The target is a eukaryotic trimethylguanosine synthase, possibly a single domain of it: MESELSNKPTRRRSKKRKLSKRRLKIKGRKRTTEKGISPLVEKYWRQRYNLFSSYDDGIKMDEEGWFSVTPEEIAIRHAERSGGGCVIDCFSGVGGNTIQFAKMCHHVVAIDLDPHKVELAFNNAKIYGVEDYIDFIIGDFFQLASSLKGDVAFLAPPWGGPSYKTIPNFSLDLLKPKDGYSIFQAAQAITPNIIMFLPRNVDLRQVEELSWLSSPPLNIEIEENYVQNHLKGITAYFGGTAFGKLNL

The starting design is a 64-residue minibinder: MEEKKELTPEQIKLYIKYYSQFFDVKNMKVIDSDIIERRLVVTLDGLEVTFRMKNKFRVIEVLK

The two are predicted to dock like this:
Amino acid sequence: MESELSNKPTRRRSKKRKLSKRRLKIKGRKRTTEKGISPLVEKYWRQRYNLFSSYDDGIKMDEEGWFSVTPEEIAIRHAERSGGGCVIDCFSGVGGNTIQFAKMCHHVVAIDLDPHKVELAFNNAKIYGVEDYIDFIIGDFFQLASSLKGDVAFLAPPWGGPSYKTIPNFSLDLLKPKDGYSIFQAAQAITPNIIMFLPRNVDLRQVEELSWLSSPPLNIEIEENYVQNHLKGITAYFGGTAFGKLNL
Amino acid sequence: MEEKKELTPEQIKLYIKYYSQFFDVKNMKVIDSDIIERRLVVTLDGLEVTFRMKNKFRVIEVLK
């Protein structure tokens, strides 16, 4: 009955004796080496392999990256739905989605305003071996959007830090660096084929309203994203990315 | 001594052709280049944009 999980016990333990808290815990190097992780970040660090399966191969994060990177399983799903063409990752951060797009798509343009985040994303893309499929932009997405070309625009804008979870109904007005309507309209300058990753508590009526910023309205499909049976976010697929119609 | 060496017109054409995949280059104007730094500087719709390809790290810096 112990199916597949044999698991986590890792390298030598991948032999199956399954288990576990090894890294756990036994005064292991991981515990001591990672003690510099702040208490706020520590709970995300404990889930690090859900964020990057290759974390131990030299993945680098900043504090915001720990809070904001898309879990790898979800990033893979976004890439599967992109149609395989040229993807603009408009708020790329430390590269979680960029990397998975780069595995499946013809090309990725990854944008972040922070040069340090771009350096981290390049490091992380090298760990996954996909850096040759990526061009990075250090710049302001809003200034660039009207000059960019791409088949799909991907939007995972900052949600305002972990406190977003305390909000009963997350309004698109709370997205950073601008409200969600401004973010969406900037992406429309590139393409109607938009994938937007949003908090699990987002106001779905407002998400639906985004499709009406086009005439005629864009097709929209809303998907719940789970990791290990926990709802982690909502993905909205617009235009050709809705209902699996895009093949690039 | 060592002079700054600019990209040749042919090299500039290849850079622009490559980046036309991701940018509308209609109003792009070259304003500087440096073959050693692997750098091309252009104006693009009122923005100053630097294309750099160093150590396989293809990075584009945008200044206003």
């Amino acid at each position: 009955m112990e199916s597949e999980l044999s698991n986590k016990p890792t390298r030598r333990r991948s032999k199956k004796r399954k288990l576990s808290k090894r890294r756990l815990k036994i005064k292991g190097r991981k515990r001591t080496t990672e003690k510099g992780i702040s208490p706020l970040v520590e709970k995300y660090w404990r889930q690090r392999y859900n964020l990057f399966s290759s974390y131990d191969d030299g993945i680098k994060m900043d504090e915001e990256g720990w809070f904001s990177v898309t879990p790898e399983e979800i990033a893979i799903r976004h890439a599967e739905r992109s149609g395989g063409g040229c993807v603009i990752d408009c708020f790329s951060g430390v590269g979680g989605n960029t990397i998975q797009f780069a595995k499946m798509c013809h090309h990725v343009v990854a944008i972040d305003l922070d040069p340090h985040k771009v350096e981290l994303a390049f490091n992380n893309a090298k760990i996954y071996g996909v850096e040759d499929y990526i061009d990075f932009i250090i710049g302001d997405f809003f200034q660039l959007a009207s000059s960019l070309k791409g088949d799909v625009a991907f939007l995972a804008p900052p949600w305002g830090g972990p406190s977003y979870k305390t909000i009963p109904n997350f309004s698109l007005d709370l997205l950073k660096p601008k409200d969600g309507y401004s973010i969406f309209q900037a992406a429309q300058a590139i393409t109607p084929n938009i994938i937007m990753f949003l908090p699990r508590n987002v106001d779905l009526r407002q998400v639906e309203e985004l499709s009406w910023l086009s005439s005629p309205p864009l097709n929209i499909e809303i998907e719940e994203n789970y990791v290990q049976n926990h709802l982690k976010g909502i993905t909205a697929y617009f235009g050709g990315t809705a209902f699996g119609k895009l093949n690039l | 001594m060592e002079e700054k060496k600019e990209l040749t017109p042919e090299q500039i054409k290849l850079y622009i052709k490559y980046y036309s995949q991701f940018f509308d280059v209609k109003n792009m104007k070259v304003i500087d280049s440096d073959i050693i730094e692997r750098r091309l500087v252009v104006t693009l719709d009122g923005l100053e944009v630097t294309f750099r390809m160093k150590n396989k790290f293809r990075v584009i810096e945008v200044l206003k």

The site centres on a target strand running from Ile134 to Ile138, which offers backbone hydrogen bonds, hydrophobic side chains and the acidic Asp135. Around it lie the target's His107 and Val109, a helix carrying Val118, Glu119 and Phe122, and a stretch from Gln143 to Lys149. Every residue numbered above 64 belongs to the target, and all edits are to the binder.

Structures and outcomes alike come from a prediction model and its scoring of the interface, and none is confirmed by experiment. Each round edits the best design so far, called the reference, and is judged against it.

## Round 1: K56I

Lys56, in the binder's second helix, only grazes the target's Phe122 and Asp132. With isoleucine in its place, predicted affinity increases, and this design becomes the reference.

Ile56 makes no lasting contact, but the binder shifts. Its Leu47 and Val49 settle against Leu144, and Thr50 pairs with the backbone of Ile138, while Asp45 releases Ser147 and Phe57 leaves Val118 and Phe122. The gain probably comes from this repositioning, which engages the binder's third strand.

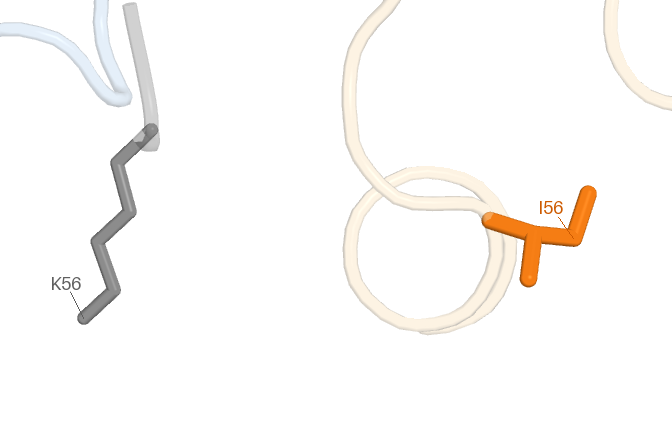
K56I is shown with the old side chain gray and the new one orange; target residues are blue in the close-ups, though none is near enough to appear here. Here and below, any dashes link polar atoms that lie close in one sampled model; the text counts only contacts that most of the models share.

## Round 2: F22I

The binder's Phe22, in the first helix, rests against Cys86, His107 and Val109 and shares a backbone hydrogen bond with Lys149. Isoleucine here is predicted to impair binding, so Phe22 stays.

Ile22 retains most of these contacts and touches Asp135, but does not reach Cys86. A short, branched side chain may fit this surface less well than a flat ring.

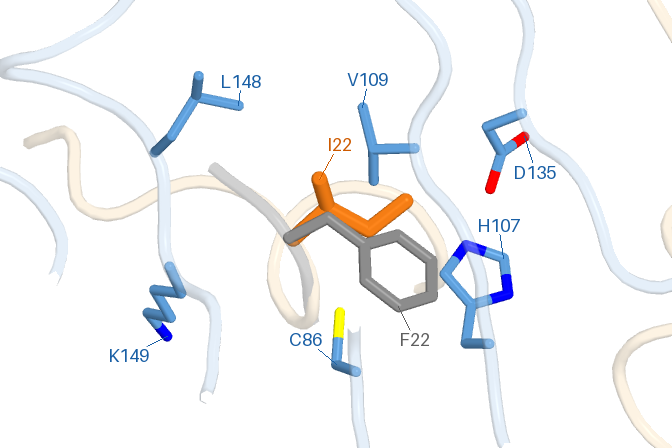
F22I is shown with the target's Cys86, His107, Val109, Asp135 and Lys149.

## Round 3: R39K/K54Q

Arg39, in the binder's second strand, has no stable partner on the target. Lys54, in a loop, hydrogen-bonds to the backbones of Asp132 and Ile134 and forms a salt bridge with Asp135. Predicted binding is improved by the pair of edits, and both are carried forward.

Gln54 keeps the bond to Ile134 and meets Asp135 with a neutral hydrogen bond, while the binder's Arg58 gains contacts with Asp132 and Tyr133. Since Lys39 remains unengaged in this model, Gln54 is the likelier contributor, although the round cannot separate the two.

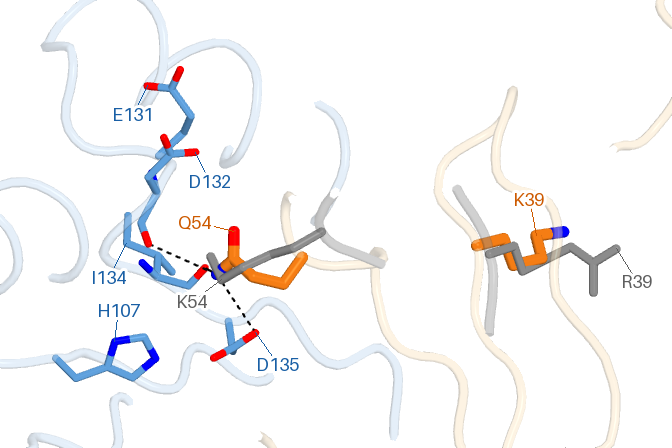
R39K/K54Q is shown with the target's His107, Glu131, Asp132, Ile134 and Asp135.

## Round 4: F23T/V49I/R52Y/Q54F

The binder's Phe23 lies against Ile137, Ser147 and Leu148, and Val49 against Leu144. Arg52 forms a salt bridge with Glu119 and contacts Phe122 and Phe136, while Gln54 bonds to Ile134 and Asp135. Predicted affinity decreases sharply, and the edits are dropped.

Ile49 still meets Leu144, and Tyr52 finds hydrophobic contacts but loses the salt bridge. Thr23 and Phe54 only skim the target. Lost packing at 23 and lost polar bonds at 52 and 54 could all contribute.

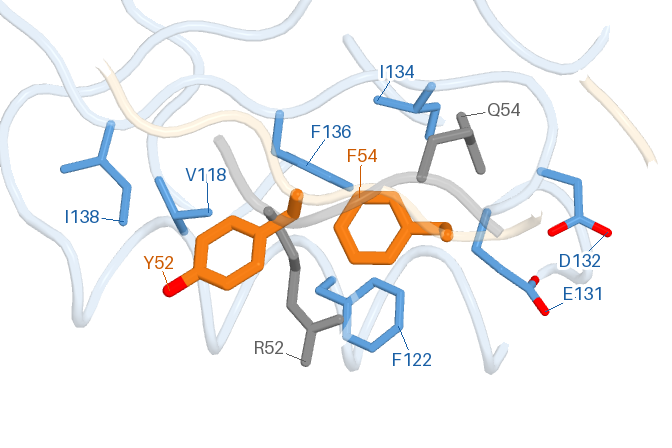
R52Y/Q54F is shown with the target's Val118, Phe122, Asp132, Ile134, Phe136 and Ile138.

## Round 5: E6Y/Q11E/F22H/V42M

Of these binder positions, only Phe22 consistently touches the target, its ring lying on Cys86, His107 and Val109. The edited design is superior by the score and becomes the reference, with all four edits.

His22 stays against His107 and Val109, preserves the backbone bond to Lys149, and adds hydrogen bonds to His107 and Asp135. The binder's Tyr19 also comes to rest on Asp135. A ring that can hydrogen-bond plausibly suits this partly polar patch, though the other three edits could act indirectly.

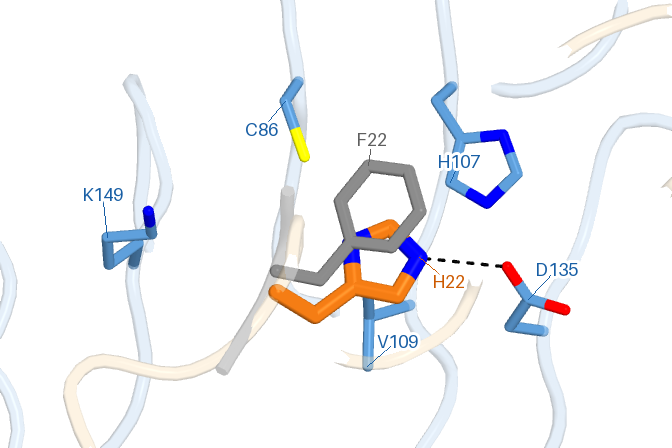
F22H is shown with the target's Cys86, His107, Val109, Asp135 and Lys149.

## Round 6: H22K/V25M/F51I/R52Q

In the binder, His22 bonds to His107 and Asp135, Val25 brushes Ser147, and Phe51 covers Ile137. Arg52 lies along Val118, Glu119 and Phe122. The variant is far less likely to bind, by the model, and is discarded.

Lys22 retains only a contact with His107, losing even the backbone bond to Lys149. Ile51 scarcely reaches Ile137, and Gln52 cannot form the salt bridge to Glu119. Met25 sits more firmly on Ser147, apparently too little to offset losses across the site.

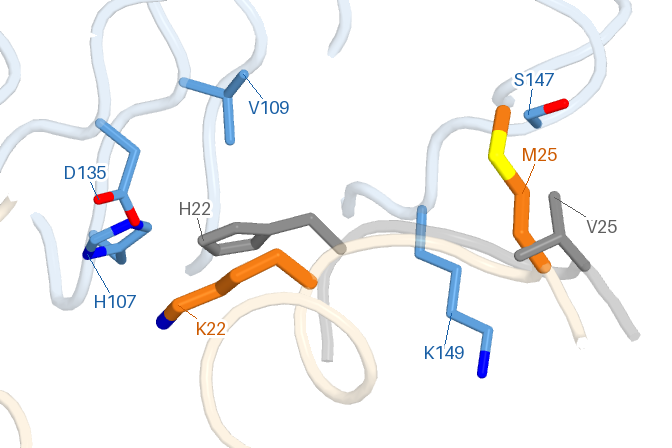
H22K/V25M is shown with the target's His107, Val109, Asp135, Ser147 and Lys149.

## Round 7: Y19K/H22T/K39Y/R52Y

The binder's Tyr19 and His22 both contact Asp135. In the current reference, Lys39 touches Ile138 and, like Arg52, forms a salt bridge with Glu119. Predicted binding is greatly reduced, and the reference stands.

Lys19 gains a salt bridge to Asp135, but the hydrogen bonds to that residue from binder positions 18, 22 and 54 disappear. Tyr39 disengages, and Tyr52 lies on the target helix without a charge to match Glu119. The disrupted network around Asp135 is one plausible cause.

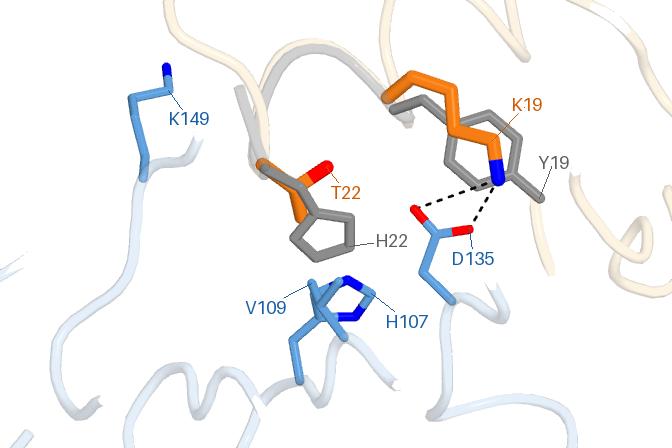
Y19K/H22T is shown with the target's His107, Val109, Asp135 and Lys149.

## Round 8: Q54R

The binder's Gln54 hydrogen-bonds to Asp135 and to the backbone of Ile134. With arginine there, predicted affinity decreases, so glutamine is retained.

Arg54 forms a salt bridge with Asp135 and bonds to the backbone of Asp132 instead of Ile134. This suggests that the placement of hydrogen bonds matters more here than complementary charge.

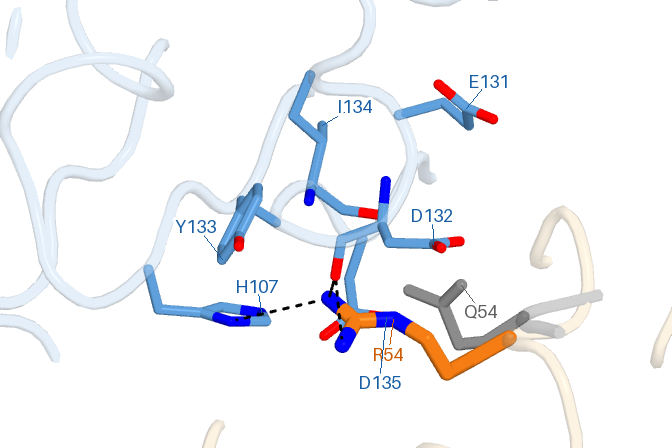
Q54R is shown with the target's His107 and the stretch from Glu131 to Asp135.

## Round 9: R58E

Arg58, in the binder's second helix, leans on Asp132 and Tyr133 and bonds to the Asp132 backbone. Reversing its charge leaves predicted binding essentially unchanged, and the edit is not adopted.

Glu58 still touches Asp132 despite their like charges, and the binder's Gln54 picks up the backbone bond. That compensation may explain the tolerance.

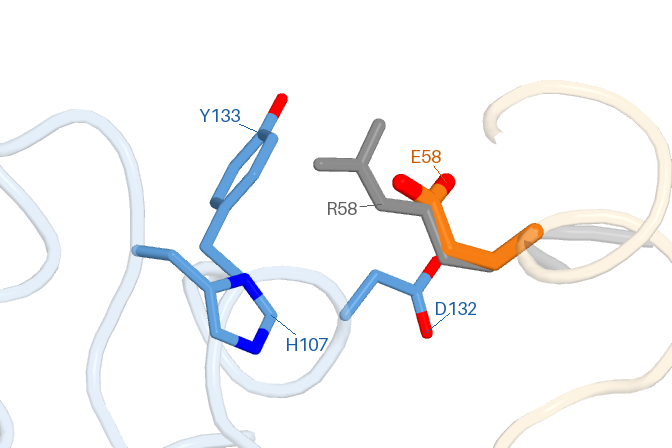
R58E is shown with the target's His107, Asp132 and Tyr133.

## Round 10: L47W

Leu47, in the binder's third strand, rests on Gln143. The tryptophan variant is about level with the reference by the score, and leucine stays.

Trp47 makes only a glancing contact with Gln143. The larger ring finds nothing new to cover, and the contact it loosens probably contributes little.

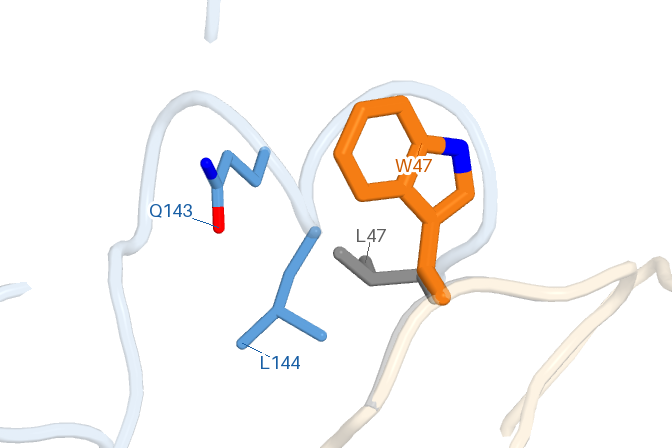
L47W is shown with the target's Gln143 and Leu144.

## Round 11: S20K/H22Q/K39E/T50R

The binder's Ser20 grazes Lys149, His22 bonds to His107 and Asp135, Lys39 pairs with Glu119, and Thr50 lies against Ile138. The variant is about as likely to bind as the reference, by the model, and does not replace it.

Lys20 stays marginal, Gln22 preserves the contacts with His107, Val109 and Lys149, and Arg50 keeps the backbone bond to Ile138. Glu39 disengages and the binder's Arg52 also releases Glu119. Unless the edits offset one another, neither those salt bridges nor the side-chain hydrogen bonds of His22 seem essential.

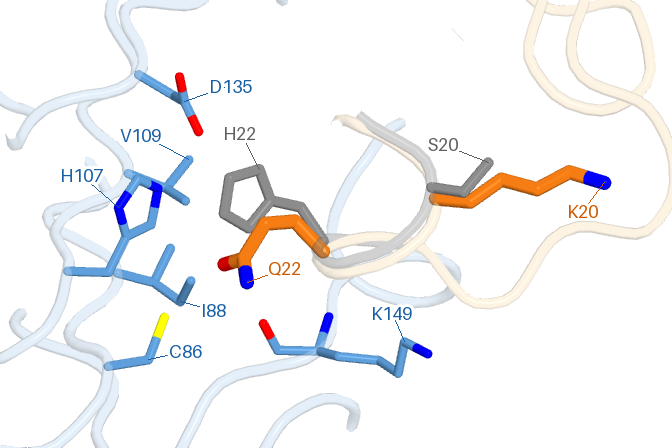
S20K/H22Q is shown with the target's Cys86, Ile88, His107, Val109, Asp135 and Lys149.

## Round 12: D24T

Asp24, in a binder loop, touches Lys149 and makes a main-chain hydrogen bond with Ser147. Predicted affinity holds roughly steady with threonine, and the reference is kept.

Thr24 preserves both interactions and adds a hydrogen bond to the Ser147 backbone. The position seems to work mainly through its own backbone, which either residue supplies.

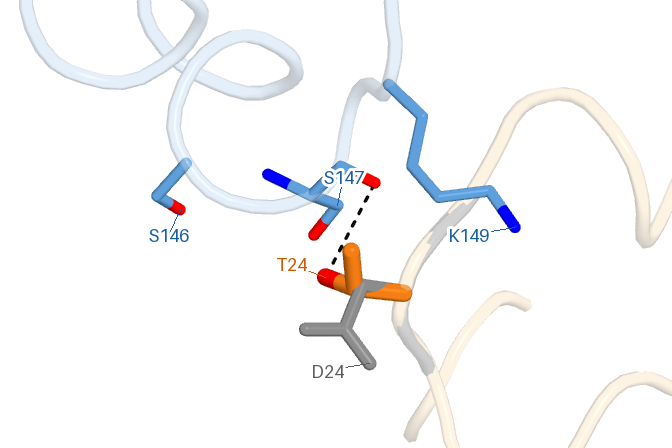
D24T is shown with the target's Ser146, Ser147 and Lys149.

## Round 13: L47K/V49I

On the binder's third strand, Leu47 contacts Gln143 and Val49 contacts Leu144. The edits are predicted to have little effect on binding and are not carried forward.

Lys47 hydrogen-bonds to the Gln143 backbone, and Ile49 takes over the contact with Leu144. Position 47 again appears permissive, while the conservative change at 49 keeps a hydrophobic partner for a hydrophobic target residue.

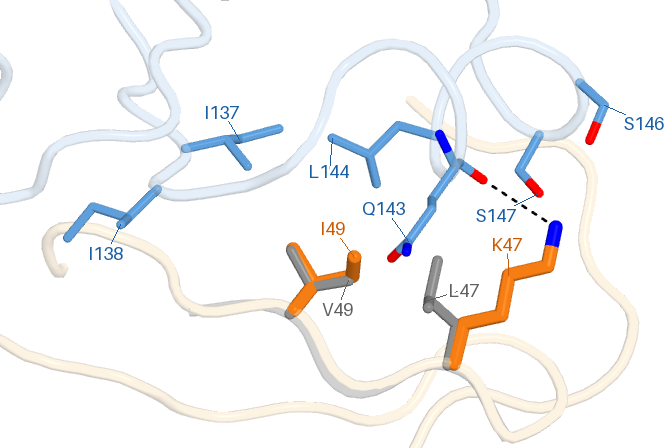
L47K/V49I is shown with the target's Ile137, Ile138, Gln143, Leu144 and Ser147.

## Round 14: Q54L

The amide of the binder's Gln54 links Asp135 and the Ile134 backbone, whereas leucine is nonpolar and similar in size. The variant is inferior by the score and is set aside.

Leu54 touches Asp132 but makes neither hydrogen bond, and the binder's His22 loses its hold on Val109 and Asp135. Together with Q54R, this points to a preference for a neutral, polar side chain at 54.

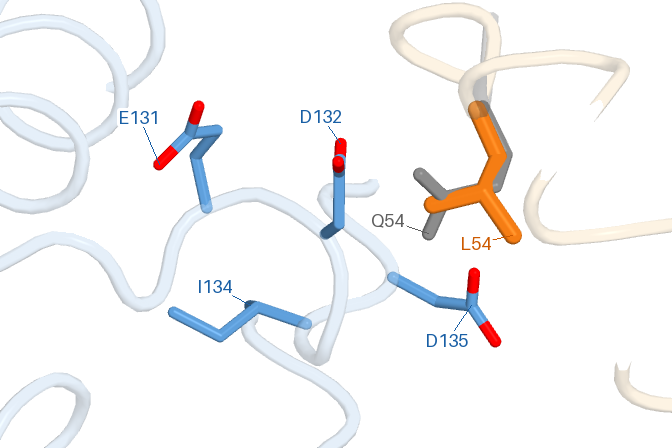
Q54L is shown with the target's Glu131, Asp132, Ile134 and Asp135.

## Round 15: Y19Q/K39S

The binder's Tyr19 lies against Asp135, while Lys39 reaches Glu119 and Ile138. Replacing both is predicted to impair binding severely, and neither edit is kept.

Gln19 hydrogen-bonds to Asp135, but its neighbour Tyr18 loses that residue altogether and His22 leaves Val109. Ser39 has no lasting contact. Because losing the Lys39 contacts is tolerated in round 11, suspicion falls mainly on Y19Q, though it is not tested alone.

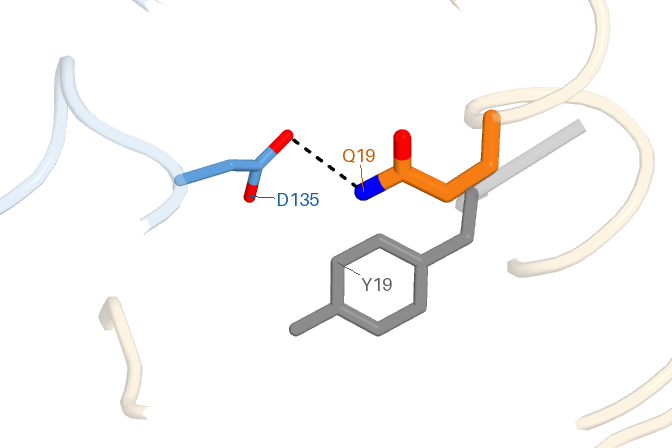
Y19Q is shown with the target's Asp135.

## Round 16: H22I/F23W/T50Y/F51I

In the reference, His22 bonds to His107 and Asp135, Phe23 rests on Ser147 and Leu148, and Thr50 and Phe51 meet Ile138 and Ile137, respectively. Predicted binding is reduced, so the edits are dropped.

Trp23 extends to Ile137 and Leu144, and Tyr50 and Ile51 keep their partners. Ile22, however, loses His107 and Asp135. It is a reasonable suspect given round 2, although the other edits may share the cost.

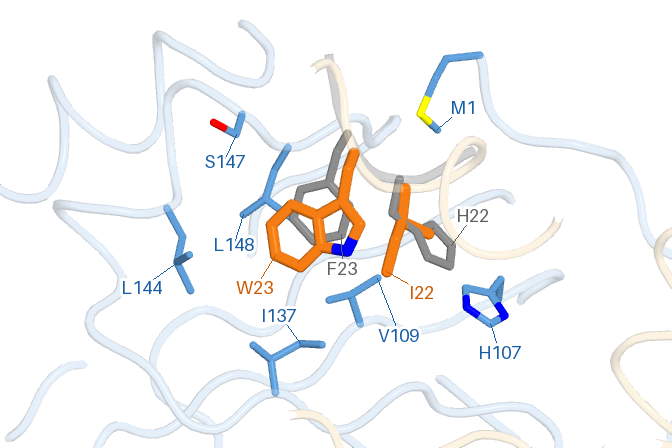
H22I/F23W is shown with the target's His107, Val109, Ile137, Leu144, Ser147 and Leu148.

## Round 17: Y19F/F23L/D24N/L47M

The binder's Tyr19 contacts Asp135, Phe23 and Asp24 line the stretch from Ser147 to Lys149, and Leu47 meets Gln143. By the model, this variant is less likely to bind, and the reference remains.

Phe19 still touches Asp135, Asn24 adds a bond to the Ser146 backbone, and Met47 reaches Leu144. Yet Leu23 hardly meets the target, and the binder's His22 loses Val109 and its side-chain hydrogen bonds. Loosening around positions 22 and 23 may outweigh the additions.

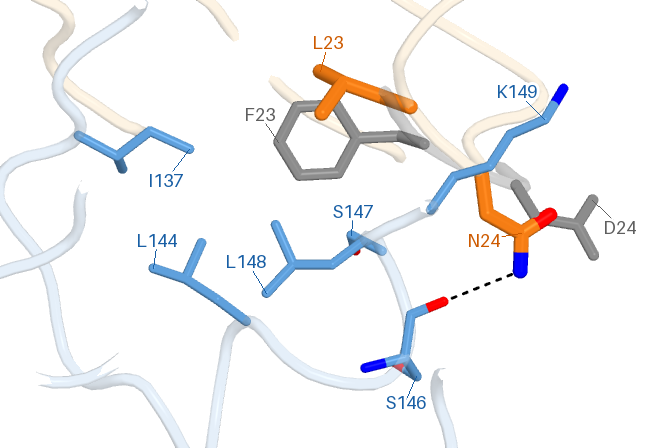
F23L/D24N is shown with the target's Ile137, Leu144 and the stretch from Ser146 to Lys149.

## Round 18: Y19F/S20D/L44V/L47I

The binder's Tyr19 and Leu47 rest on Asp135 and Gln143, while Ser20 and Leu44 lightly brush Lys149 and Leu144. Predicted affinity decreases steeply, and the edits are rejected.

Asp20 gains a salt bridge and a backbone hydrogen bond to Lys149, Ile47 stays on Gln143, and Val44 remains peripheral. Phe19 nearly loses Asp135, which may implicate the missing hydroxyl, but the contacts do not explain so large a drop.

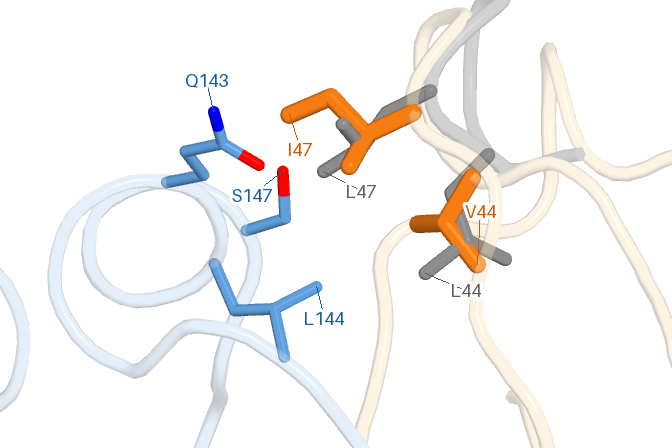
L44V/L47I is shown with the target's Gln143, Leu144 and Ser147.

## The resulting design

The best design is the reference from round 5, which carries E6Y/Q11E/F22H/R39K/V42M/K54Q/K56I and has greatly improved predicted binding over the start.

Its sequence is: MEEKKYLTPEEIKLYIKYYSQHFDVKNMKVIDSDIIERKLVMTLDGLEVTFRMQNIFRVIEVLK

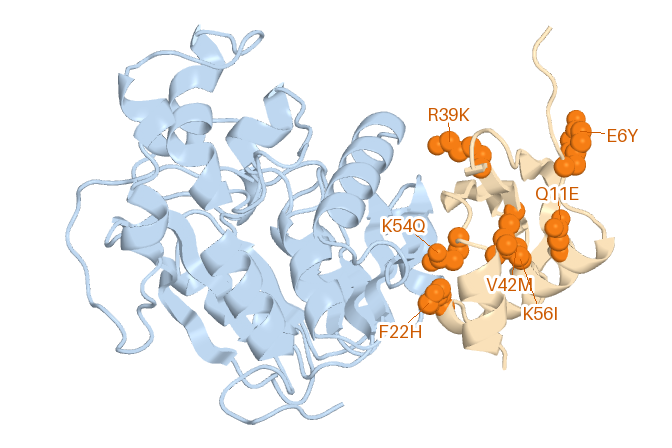
The final complex is shown with the target pale blue, the binder pale orange and the side chains that differ from the start as orange spheres.

## What this target wants from a binder

The predictions favor a binder anchored by backbone hydrogen bonds: positions 50 and 52 pair with the target's Ile138 and Phe136, and positions 22 and 24 with Lys149 and Ser147. Hydrophobic side chains fill in between, with the binder's Phe23 on Leu148, Val49 on Leu144 and Phe51 on Ile137.

Around the target's Asp135, they favor neutral side chains able to hydrogen-bond, namely Tyr18, Tyr19, His22 and Gln54. The evidence is cleanest for Gln54, where arginine and leucine each reduce predicted binding on their own. Position 22 appears to accept glutamine as well as histidine. Every design that replaces Tyr19, Phe23 or Arg52 fares worse, so the two aromatic rings and the long arginine on the target helix are worth keeping, although those replacements always come with other edits.

The predictions argue against short, branched residues at 22, smaller ones at 23 and nonpolar ones at 54. They also give no reason to trade the hydrogen bonds around Asp135 for a salt bridge. Binder positions 24, 47 and 58 tolerate the single edits tried there, but with no predicted gain.